# Design log: a three-helix-face minibinder against RimM

The target was the ribosome maturation factor RimM, a protein that helps assemble the small ribosomal subunit; the sequence used may be one domain of it.

Target sequence: MAAGKVACGRFLKPFGVSGEIKFEPYLPDDLEPSSLLSGIVRHAPAKGMAEKEIVIASARPLAGGVWALRPDGCDSPEDAAWFTNTELWVDRSLIPAMPEGQYLAHDIIGCRVTDTAGNTIGSVTGILATGANDVWEVQTLDGKEVLIPAVQAIVARVDVEARRITINVIEGLLD

The starting binder was a minibinder of 76 residues.

Starting design: SSPAEKLIRVIERRAEKDPDTRELVRELKGAKAEEVPAVFRRNGEKDNPFLAHMWLVFQNLPDPGLSEDILRVLRR

Modelled complex:
Amino acid sequence: MAAGKVACGRFLKPFGVSGEIKFEPYLPDDLEPSSLLSGIVRHAPAKGMAEKEIVIASARPLAGGVWALRPDGCDSPEDAAWFTNTELWVDRSLIPAMPEGQYLAHDIIGCRVTDTAGNTIGSVTGILATGANDVWEVQTLDGKEVLIPAVQAIVARVDVEARRITINVIEGLLD
Amino acid sequence: SSPAEKLIRVIERRAEKDPDTRELVRELKGAKAEEVPAVFRRNGEKDNPFLAHMWLVFQNLPDPGLSEDILRVLRR
Repeated sequence: MAAGKVACGRFLKPFGVSGEIKFEPYLPDDLEPSSLLSGIVRHAPAKGMAEKEIVIASARPLAGGVWALRPDGCDSPEDAAWFTNTELWVDRSLIPAMPEGQYLAHDIIGCRVTDTAGNTIGSVTGILATGANDVWEVQTLDGKEVLIPAVQAIVARVDVEARRITINVIEGLLD
Repeated sequence: SSPAEKLIRVIERRAEKDPDTRELVRELKGAKAEEVPAVFRRNGEKDNPFLAHMWLVFQNLPDPGLSEDILRVLRR
């Protein structure tokens, strides 16, 4: 049931005394947290696979693109502390469609990159975001850096849920 | 690293093995900033898939001063 969910931001730390938590959206210009109703909160991978389903009781903006969110049932700083350094995952339908050739850094960085035969090439280590098609930085298995424009001529498939990307490998790309 | 630095690092690595890519580097070193897009385009239109790929990357990099930055990187 991982299909249909996407990480939309992270909880930073407790805010105030009534159970609010500072929340930083990954797409601050396009996502308004006040439109979110529910989701799944996950701890960072280093802390295991702890998850909690939440309903968002309130959301209000703070400075710098940060929000104060309060999950239902979260009524004290002690309750809020559990959320420190966690991610909020929501139904993908709540996230605005990305322009063609652009992807969230969270969705793409760390994806495994394969050729069309399924051979692993490496992983995405960064994105050079543009107003058009992004250019991905990929580190190959032997430690080389390659640059991949996120266009149909090169990128055959992007499966953000499986964290896999398939590319058409051109002569000389991998040296 | 800047986009120009990343791009040149990739190109110079390939140039160690590919004469056409060495020619790209030579042409860039002799170019004015306004000529840089044409140099990439011309070399990308050769029958060389890597150079076509570099032209595609150049077209998609986020830098209004990319051409000047490329020359700066090559001349250091």

In its modelled pose, two helices of the binder carried most of the contact. On helix 1, Leu7 and Val10 packed on the target's Leu147, while Lys6 and Arg9 paired with the acidic Glu137 and Glu145. Arg13 held the backbone of Glu145, and Arg14 formed a salt bridge with Asp175. On helix 4, His53 hydrogen-bonded to the backbone of Leu147, and Pro49, Leu56 and Val57 covered nonpolar target surface. Asn60, Leu61 and Pro62 reached the strand and loop around Leu128 to Val135. Structures and outcomes were all computed, not measured: each effect came from comparing a structure prediction model's interface scores for the new design and the best design so far.

1. This design carried tyrosine in place of Lys6, tyrosine in place of Phe50 and tryptophan in place of Leu61. Predicted binding strength for the triple variant was far lower than for the best design so far, which stayed the start. Lys6, on helix 1, had packed on the target's Leu128 and paired with Glu137 and Glu145. Phe50, on helix 4, only grazed the loop from Ile170 to Leu173, and Leu61 packed on Leu128 and Val135. The model could not place the variant reliably, so its new contacts could not be read. One likely factor was that tyrosine has no positive charge to offer the two glutamates.

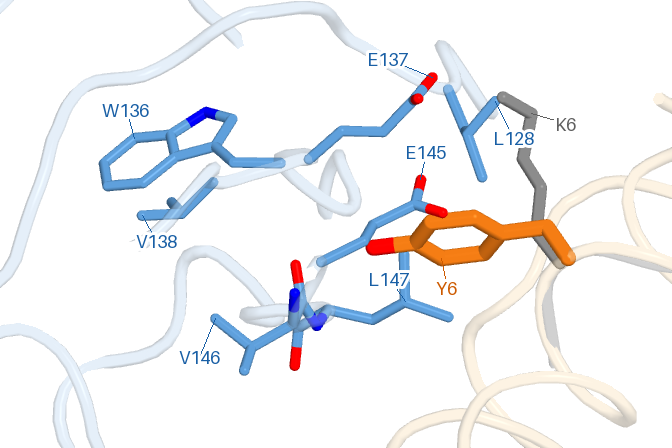
Close-up of tyrosine in place of Lys6, laid onto the earlier design's pose, with the old side chain gray, the new one orange and target residues including Leu128, Glu137 and Glu145 in blue. The close-ups each come from a single predicted structure, whose polar contacts are dashed; the text goes by what most predictions agree on, which may be fewer bonds.

2. The next design had tyrosine in place of Lys6, alanine in place of Val10 and threonine in place of Arg14. With these mutations in place, the binder was predicted to underperform the best design so far by a wide margin, and the start was kept. In the start, Val10 packed on the target's Leu147 and Arg14 formed a salt bridge with Asp175, both from helix 1. The variant's pose was too uncertain to show what replaced them. Two positively charged side chains had become neutral beside an acidic surface, which may have contributed.

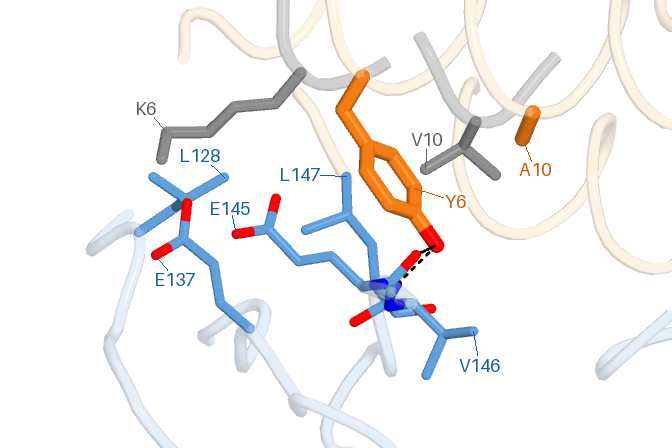
Close-up of tyrosine in place of Lys6 and alanine in place of Val10, with the target's Leu128, Glu137, Glu145, Val146 and Leu147.

3. Here phenylalanine stood in place of Leu7, alanine in place of Val10 and phenylalanine in place of Leu61. Together the mutations seemed, by prediction, to diminish affinity greatly, and the start remained the best design so far. Leu7 and Val10 both packed on the target's Leu147 from helix 1, and Leu61 sat in the loop after helix 4 against Leu128 and Val135. No dependable placement emerged for the variant. Alanine's smaller side chain probably covered less of Leu147, though the share of each mutation could not be separated.

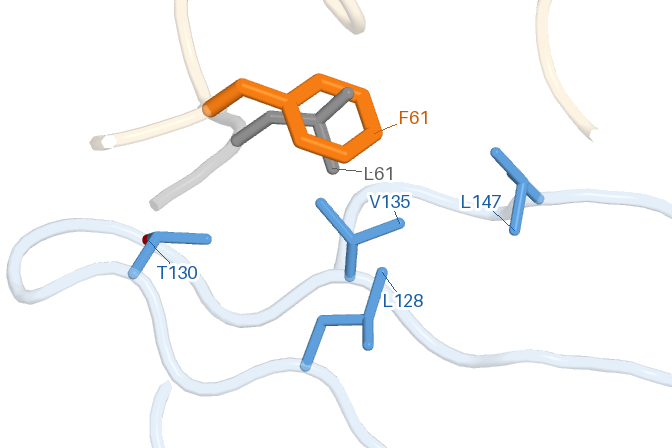
Close-up of phenylalanine in place of Leu61, with the target's Leu128, Thr130, Val135 and Leu147.

4. This design combined phenylalanine in place of Val10, lysine in place of Arg14 and lysine in place of Pro49. With these changes made, the binder was expected to bind the target worse, and the start was retained. This time the pose could be read. Phe10 still packed on the target's Leu147 and added Val146. Lys14 kept the salt bridge with Asp175 and gained a hydrogen bond to the backbone of Gly172. On helix 4, Lys49 kept the packing on Ile170 but not on Glu171, and Arg13 no longer packed on Lys144. Because lysine is also positively charged, its kept salt bridge made sense; the small packing losses were the only visible hint of a cause.

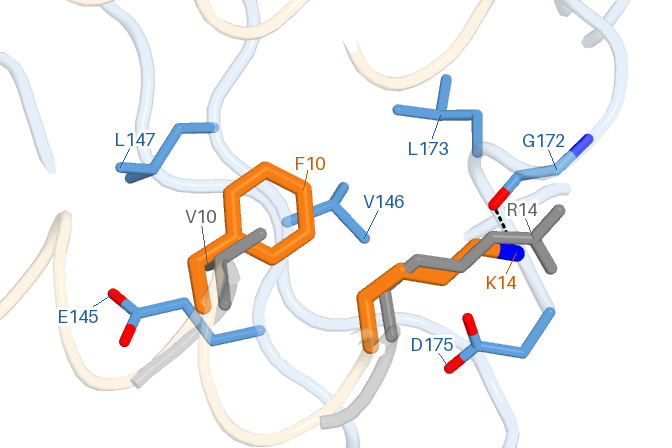
Close-up of phenylalanine in place of Val10 and lysine in place of Arg14, with the target's Glu145, Val146, Leu147, Gly172, Leu173 and Asp175.

5. The mutations were leucine in place of Arg14, arginine in place of His53 and methionine in place of Leu56. The variant was predicted to bind the target far less avidly than the best design so far, still the start. His53, on helix 4, had been the busiest contact there, bonded to the backbone of the target's Leu147 and packed among Pro149, Ile154, Ile170 and Leu173. Leu56 packed on Pro149 and Ile154. The new arrangement could not be modelled with confidence. Uncharged leucine could not pair with Asp175, one plausible part of the loss.

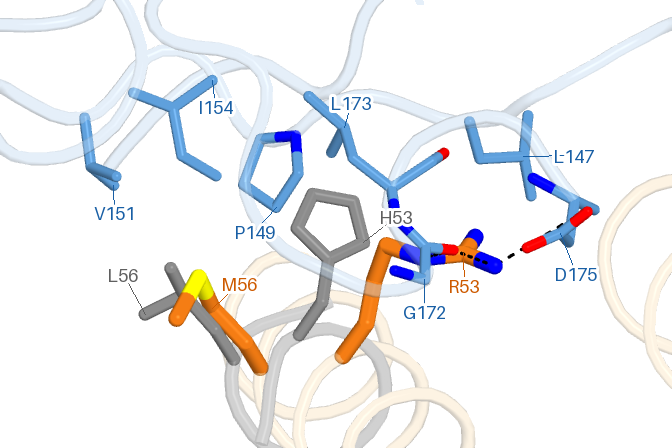
Close-up of arginine in place of His53 and methionine in place of Leu56, with target residues including Leu147, Pro149, Ile154 and Leu173.

6. This design had glutamate in place of Leu7, serine in place of Arg13 and isoleucine in place of Val57. Its predicted binding strength was far lower than that of the best design so far, and the start was kept. Leu7 and Val57 approached the target's Leu147 from different helices, with Val57 also on Pro149, while Arg13 packed on Lys144 and bonded to the backbone of Glu145. The prediction gave no trustworthy view of the replacements. A charged glutamate was probably a poor match for nonpolar Leu147.

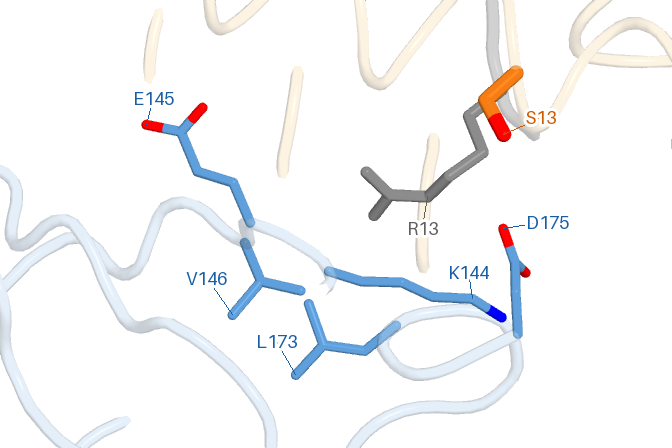
Close-up of serine in place of Arg13, laid onto the earlier design's pose, with the target's Lys144, Glu145, Val146, Leu173 and Asp175.

7. Next came lysine in place of Leu7, alanine in place of Arg13 and glutamate in place of Lys17. With all three in place, the binder was predicted to fall far short of the best design so far, which did not change. Leu7 had covered the target's Leu147, Arg13 had held the backbone of Glu145, and Lys17 sat near the like-charged Lys144. Glutamate at 17 might have eased that repulsion, but the pose was too unsure to tell. Alanine at 13 has no polar group in its side chain to replace arginine's hydrogen bond, which likely hurt.

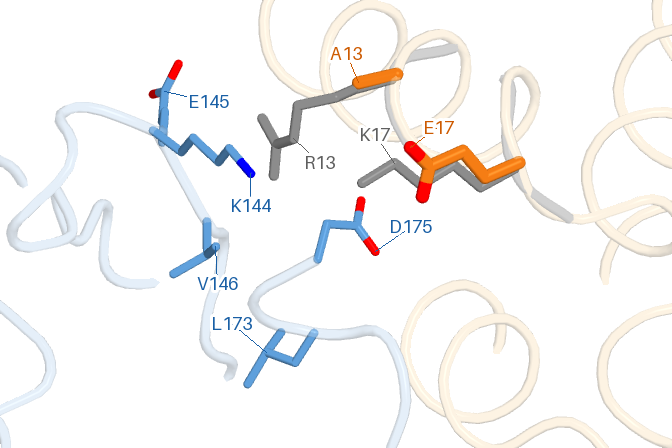
Close-up of alanine in place of Arg13 and glutamate in place of Lys17, laid onto the earlier design's pose, with the target's Lys144, Glu145, Val146, Leu173 and Asp175.

8. Methionine in place of Val10, leucine in place of Lys17 and alanine in place of Val57 made up this design. The set seemed, by prediction, to diminish affinity strongly, and the start was still the reference. Val10 and Val57 both packed on the target's Leu147, and Val57 also touched Pro149. The variant's contacts could not be resolved. Alanine at 57 was smaller than valine and probably filled less space there, but the other two mutations may have mattered as much.

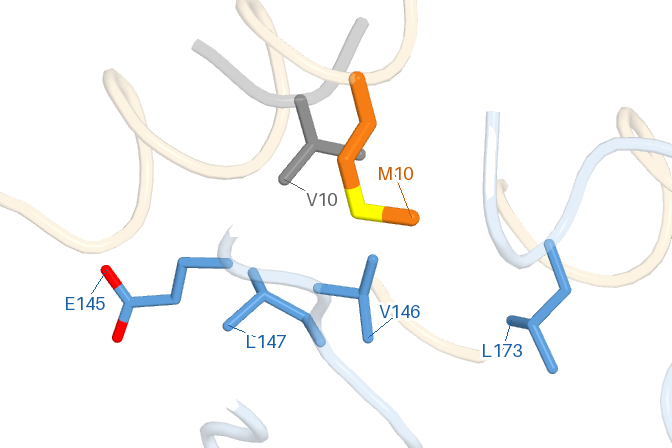
Close-up of methionine in place of Val10, with the target's Glu145, Val146, Leu147 and Leu173.

9. This design carried lysine in place of Arg14, aspartate in place of Glu35 and aspartate in place of Leu66. With them, the binder was predicted to bind the target better, so all three were carried forward in a new best design so far. Lys14 kept the salt bridge with the target's Asp175 and added a hydrogen bond to the backbone of Gly172. Positions 35, on helix 3, and 66, in a loop, made no steady contact before or after. Asn60 gained a bond to the backbone of Asn133, while Lys6 lost its salt bridge with Glu145 and some packing by Pro49 and Leu61 disappeared. Lysine preserved the positive charge facing Asp175, but the contacts did not show which mutation brought the gain.

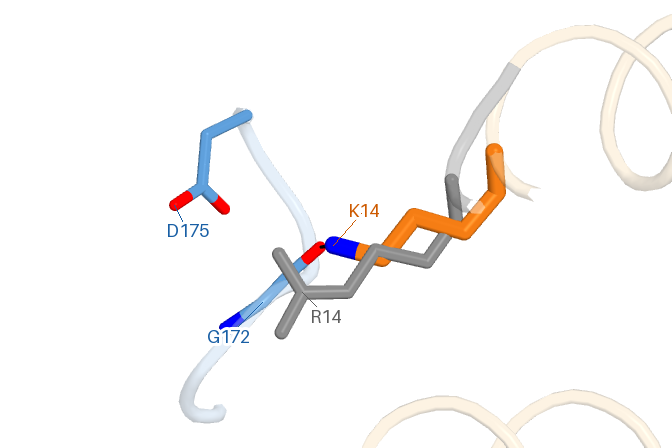
Close-up of lysine in place of Arg14, with the target's Gly172 and Asp175.

10. Onto that design went alanine in place of Leu7, asparagine in place of His53 and leucine in place of Asn60. The variant was judged likely to bind far less avidly than the best design so far, and design 9 was kept. Ala7 only brushed the target's Leu147. Asn53 kept the hydrogen bond to the backbone of Leu147 but lost all of histidine's packing. Leu60 packed on Asn133, Val135 and Pro149, giving up its side-chain hydrogen bonds to Asn133. The smaller side chain at 7 offers a simple partial explanation, and new contacts by Arg13, Lys14 and Phe50 with Asp175 did not make up the difference.

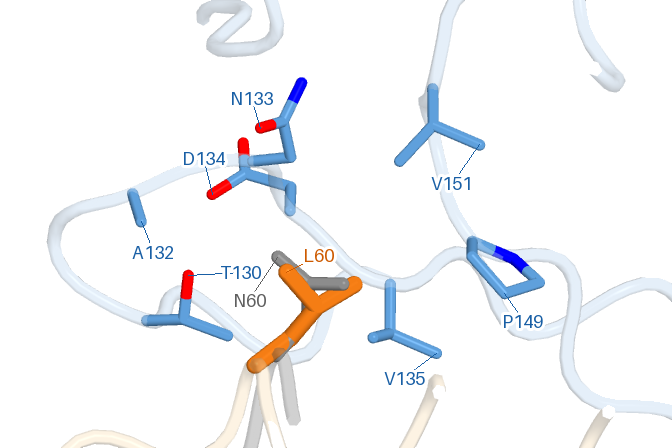
Close-up of leucine in place of Asn60, with target residues including Thr130, Asn133, Val135 and Pro149.

11. The mutations here were alanine in place of Lys14, arginine in place of Leu56 and phenylalanine in place of Pro62. Predicted binding strength was lower than for the best design so far, and design 9 stood. Ala14 lost both the salt bridge with the target's Asp175 and the bond to the backbone of Gly172. Arg56 still packed on Pro149 but not Ile154, and Phe62 lost the loop contact with Thr130 that proline had made. The whole pose also shifted, and His53 let go of Ile154 and Ile170. Removing the charge at 14 probably cost something, though the shift blurred any single cause.

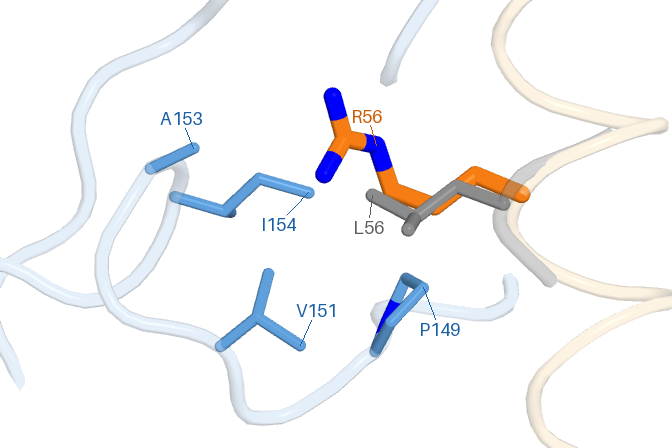
Close-up of arginine in place of Leu56, with the target's Pro149, Val151, Ala153 and Ile154.

12. This design placed arginine in place of Pro49, methionine in place of Phe50 and methionine in place of Leu56, all on helix 4. With these mutations the binder was predicted to underperform the best design so far by a large margin; design 9 was kept. Arg49 still packed on the target's Glu171, and Met50 gained packing on Gly172 and Asp175. Met56 held Pro149 but lost Ile154, as did His53, and Lys14 lost its salt bridge with Asp175. Arg13 picked up contacts with Asp175. With gains and losses so mixed, the contacts did not explain the size of the drop.

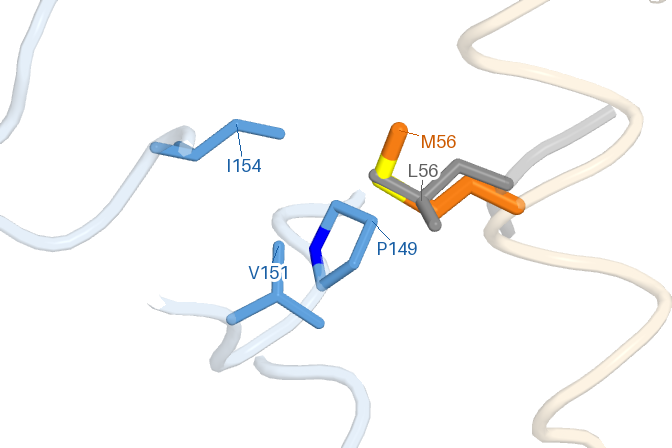
Close-up of methionine in place of Leu56, with the target's Pro149, Val151 and Ile154.

13. Glutamine in place of Lys6, asparagine in place of Lys17 and methionine in place of Leu61 were tried next. Together they seemed, by prediction, to diminish affinity greatly, leaving design 9 in front. Gln6 still packed on the target's Leu128 and formed a hydrogen bond with Glu137, but the salt bridge was gone. Asn17 made no steady contact, and Met61 touched the target as lightly as leucine had. His53 also lost its packing on Ile154 and Ile170. Neutral glutamine cannot supply lysine's charge opposite Glu137, a likely contributor.

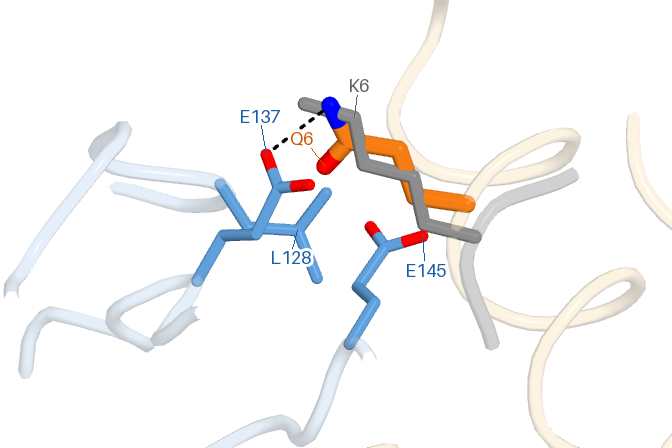
Close-up of glutamine in place of Lys6, with the target's Leu128, Glu137 and Glu145.

14. This design had arginine in place of Leu7, glycine in place of Arg9 and tyrosine in place of Phe50. With these changes the binder was expected to bind the target much worse, so design 9 remained the best design so far. Leu7 had packed on the target's Leu147, Arg9 had formed a salt bridge with Glu145, and Phe50 had touched the loop from Ile170 to Leu173 only lightly. The variant's pose was not reliable enough to interpret. Glycine has no side chain with which to pair with Glu145, a probable part of the loss.

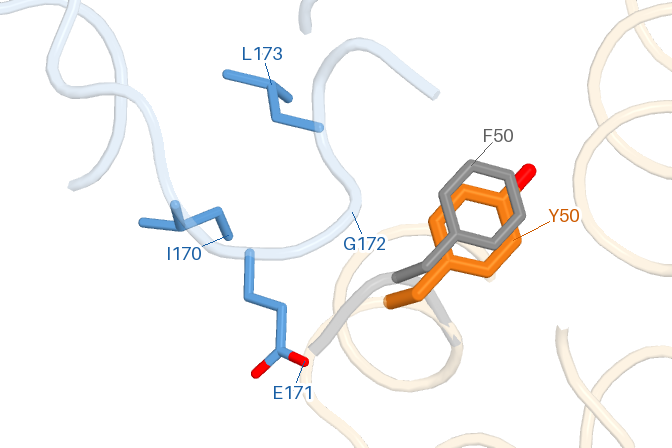
Close-up of tyrosine in place of Phe50, with the target's Ile170, Glu171, Gly172 and Leu173.

15. Arginine in place of Glu16, leucine in place of Phe50 and proline in place of Asp63 formed the next design. The variant was predicted likely to bind more avidly than the best design so far, and all three mutations were carried forward. Leu50 touched the target's 170 to 173 loop as lightly as phenylalanine had, and positions 16 and 63 made no steady contact in either design. Elsewhere, Arg13 gained a bond to the backbone of Asp175. Lys14 exchanged its salt bridge with Asp175 for bonds to the backbone of Leu173 and Asp175, while Pro49 lost its packing on Glu171. The added backbone bonds may have helped, but nothing tied them to one mutation.

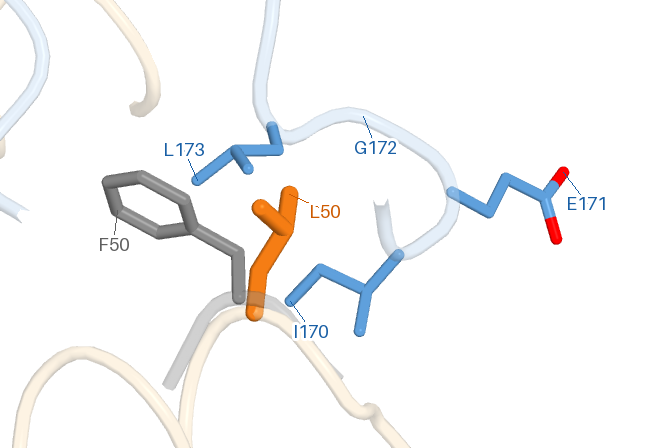
Close-up of leucine in place of Phe50, with the target's Ile170, Glu171, Gly172 and Leu173.

16. This design put phenylalanine in place of Leu50, asparagine in place of His53 and glutamate in place of Asp69. Its predicted binding strength was far lower than that of the best design so far, and design 15 was kept. Phe50 now packed on the target's Asp175, and Lys14 regained its salt bridge there but lost bonds to the backbone of Gly172 and Leu173. Asn53 packed on Pro149 but lost the bond to the backbone of Leu147 and the packing on Ile170 and Leu173. Position 69 made no steady contact. Asparagine's smaller, non-aromatic side chain may have been a poor substitute for histidine.

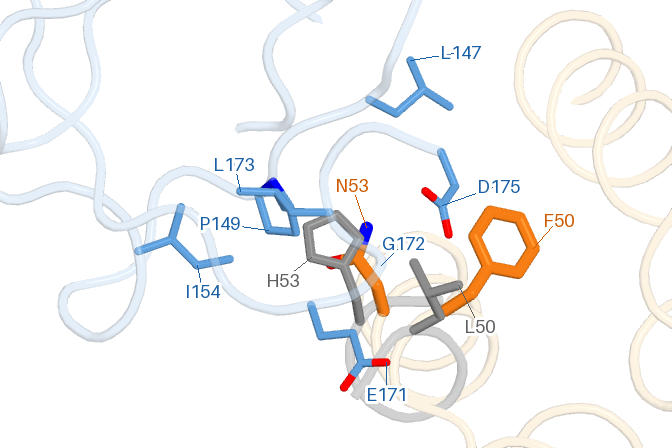
Close-up of asparagine in place of His53 and phenylalanine in place of Leu50, with target residues including Leu147, Pro149, Leu173 and Asp175.

The overall best was design 15, predicted to bind better than the start and modelled with a confident interface.

Final design: SSPAEKLIRVIERKARKDPDTRELVRELKGAKAEDVPAVFRRNGEKDNPLLAHMWLVFQNLPPPGDSEDILRVLRR

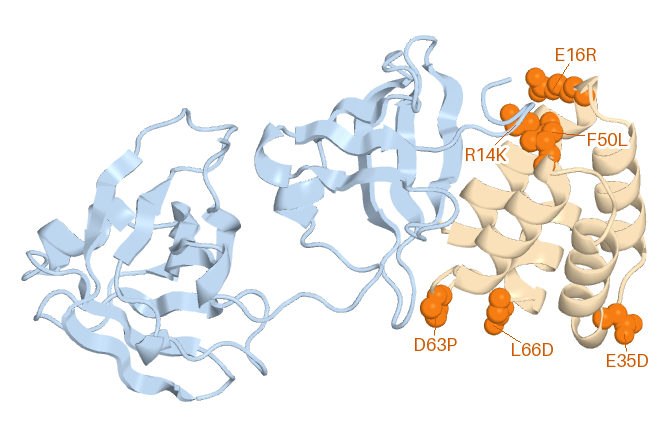
The whole final complex, with the target pale blue, the binder pale orange and the side chains that differ from the start shown as orange spheres.

What this target wants from a binder, as far as the predictions show, is a nonpolar center flanked by positive charge. They favored leucine at 7 and valine at 10 against the target's Leu147: every set that changed either one fell, whether the new side chain was larger, smaller or, at 7, charged. They favored lysine at 6 and arginine at 9 near Glu137 and Glu145, and arginine at 13, which reaches the backbone of Glu145. At 14, neutral replacements appeared only in losing sets, while lysine appeared in one losing set and then in the improved designs, so a positive charge there looks useful.

On helix 4, the predictions favored histidine at 53, with leucine at 56 and valine at 57 against Pro149 and Leu147. Position 50 tolerated leucine, and its contact was light. What to avoid is charge at 7, loss of positive charge at 6 or 9, and asparagine or arginine at 53. Most of these mutations were tested in groups, so each lesson is a lean, not a proof. Lys17 is less clear still: its replacements all came in losing sets, yet it makes no steady contact in the final design. The two gains also included mutations at positions that never touched the target, and the contacts leave their part unexplained.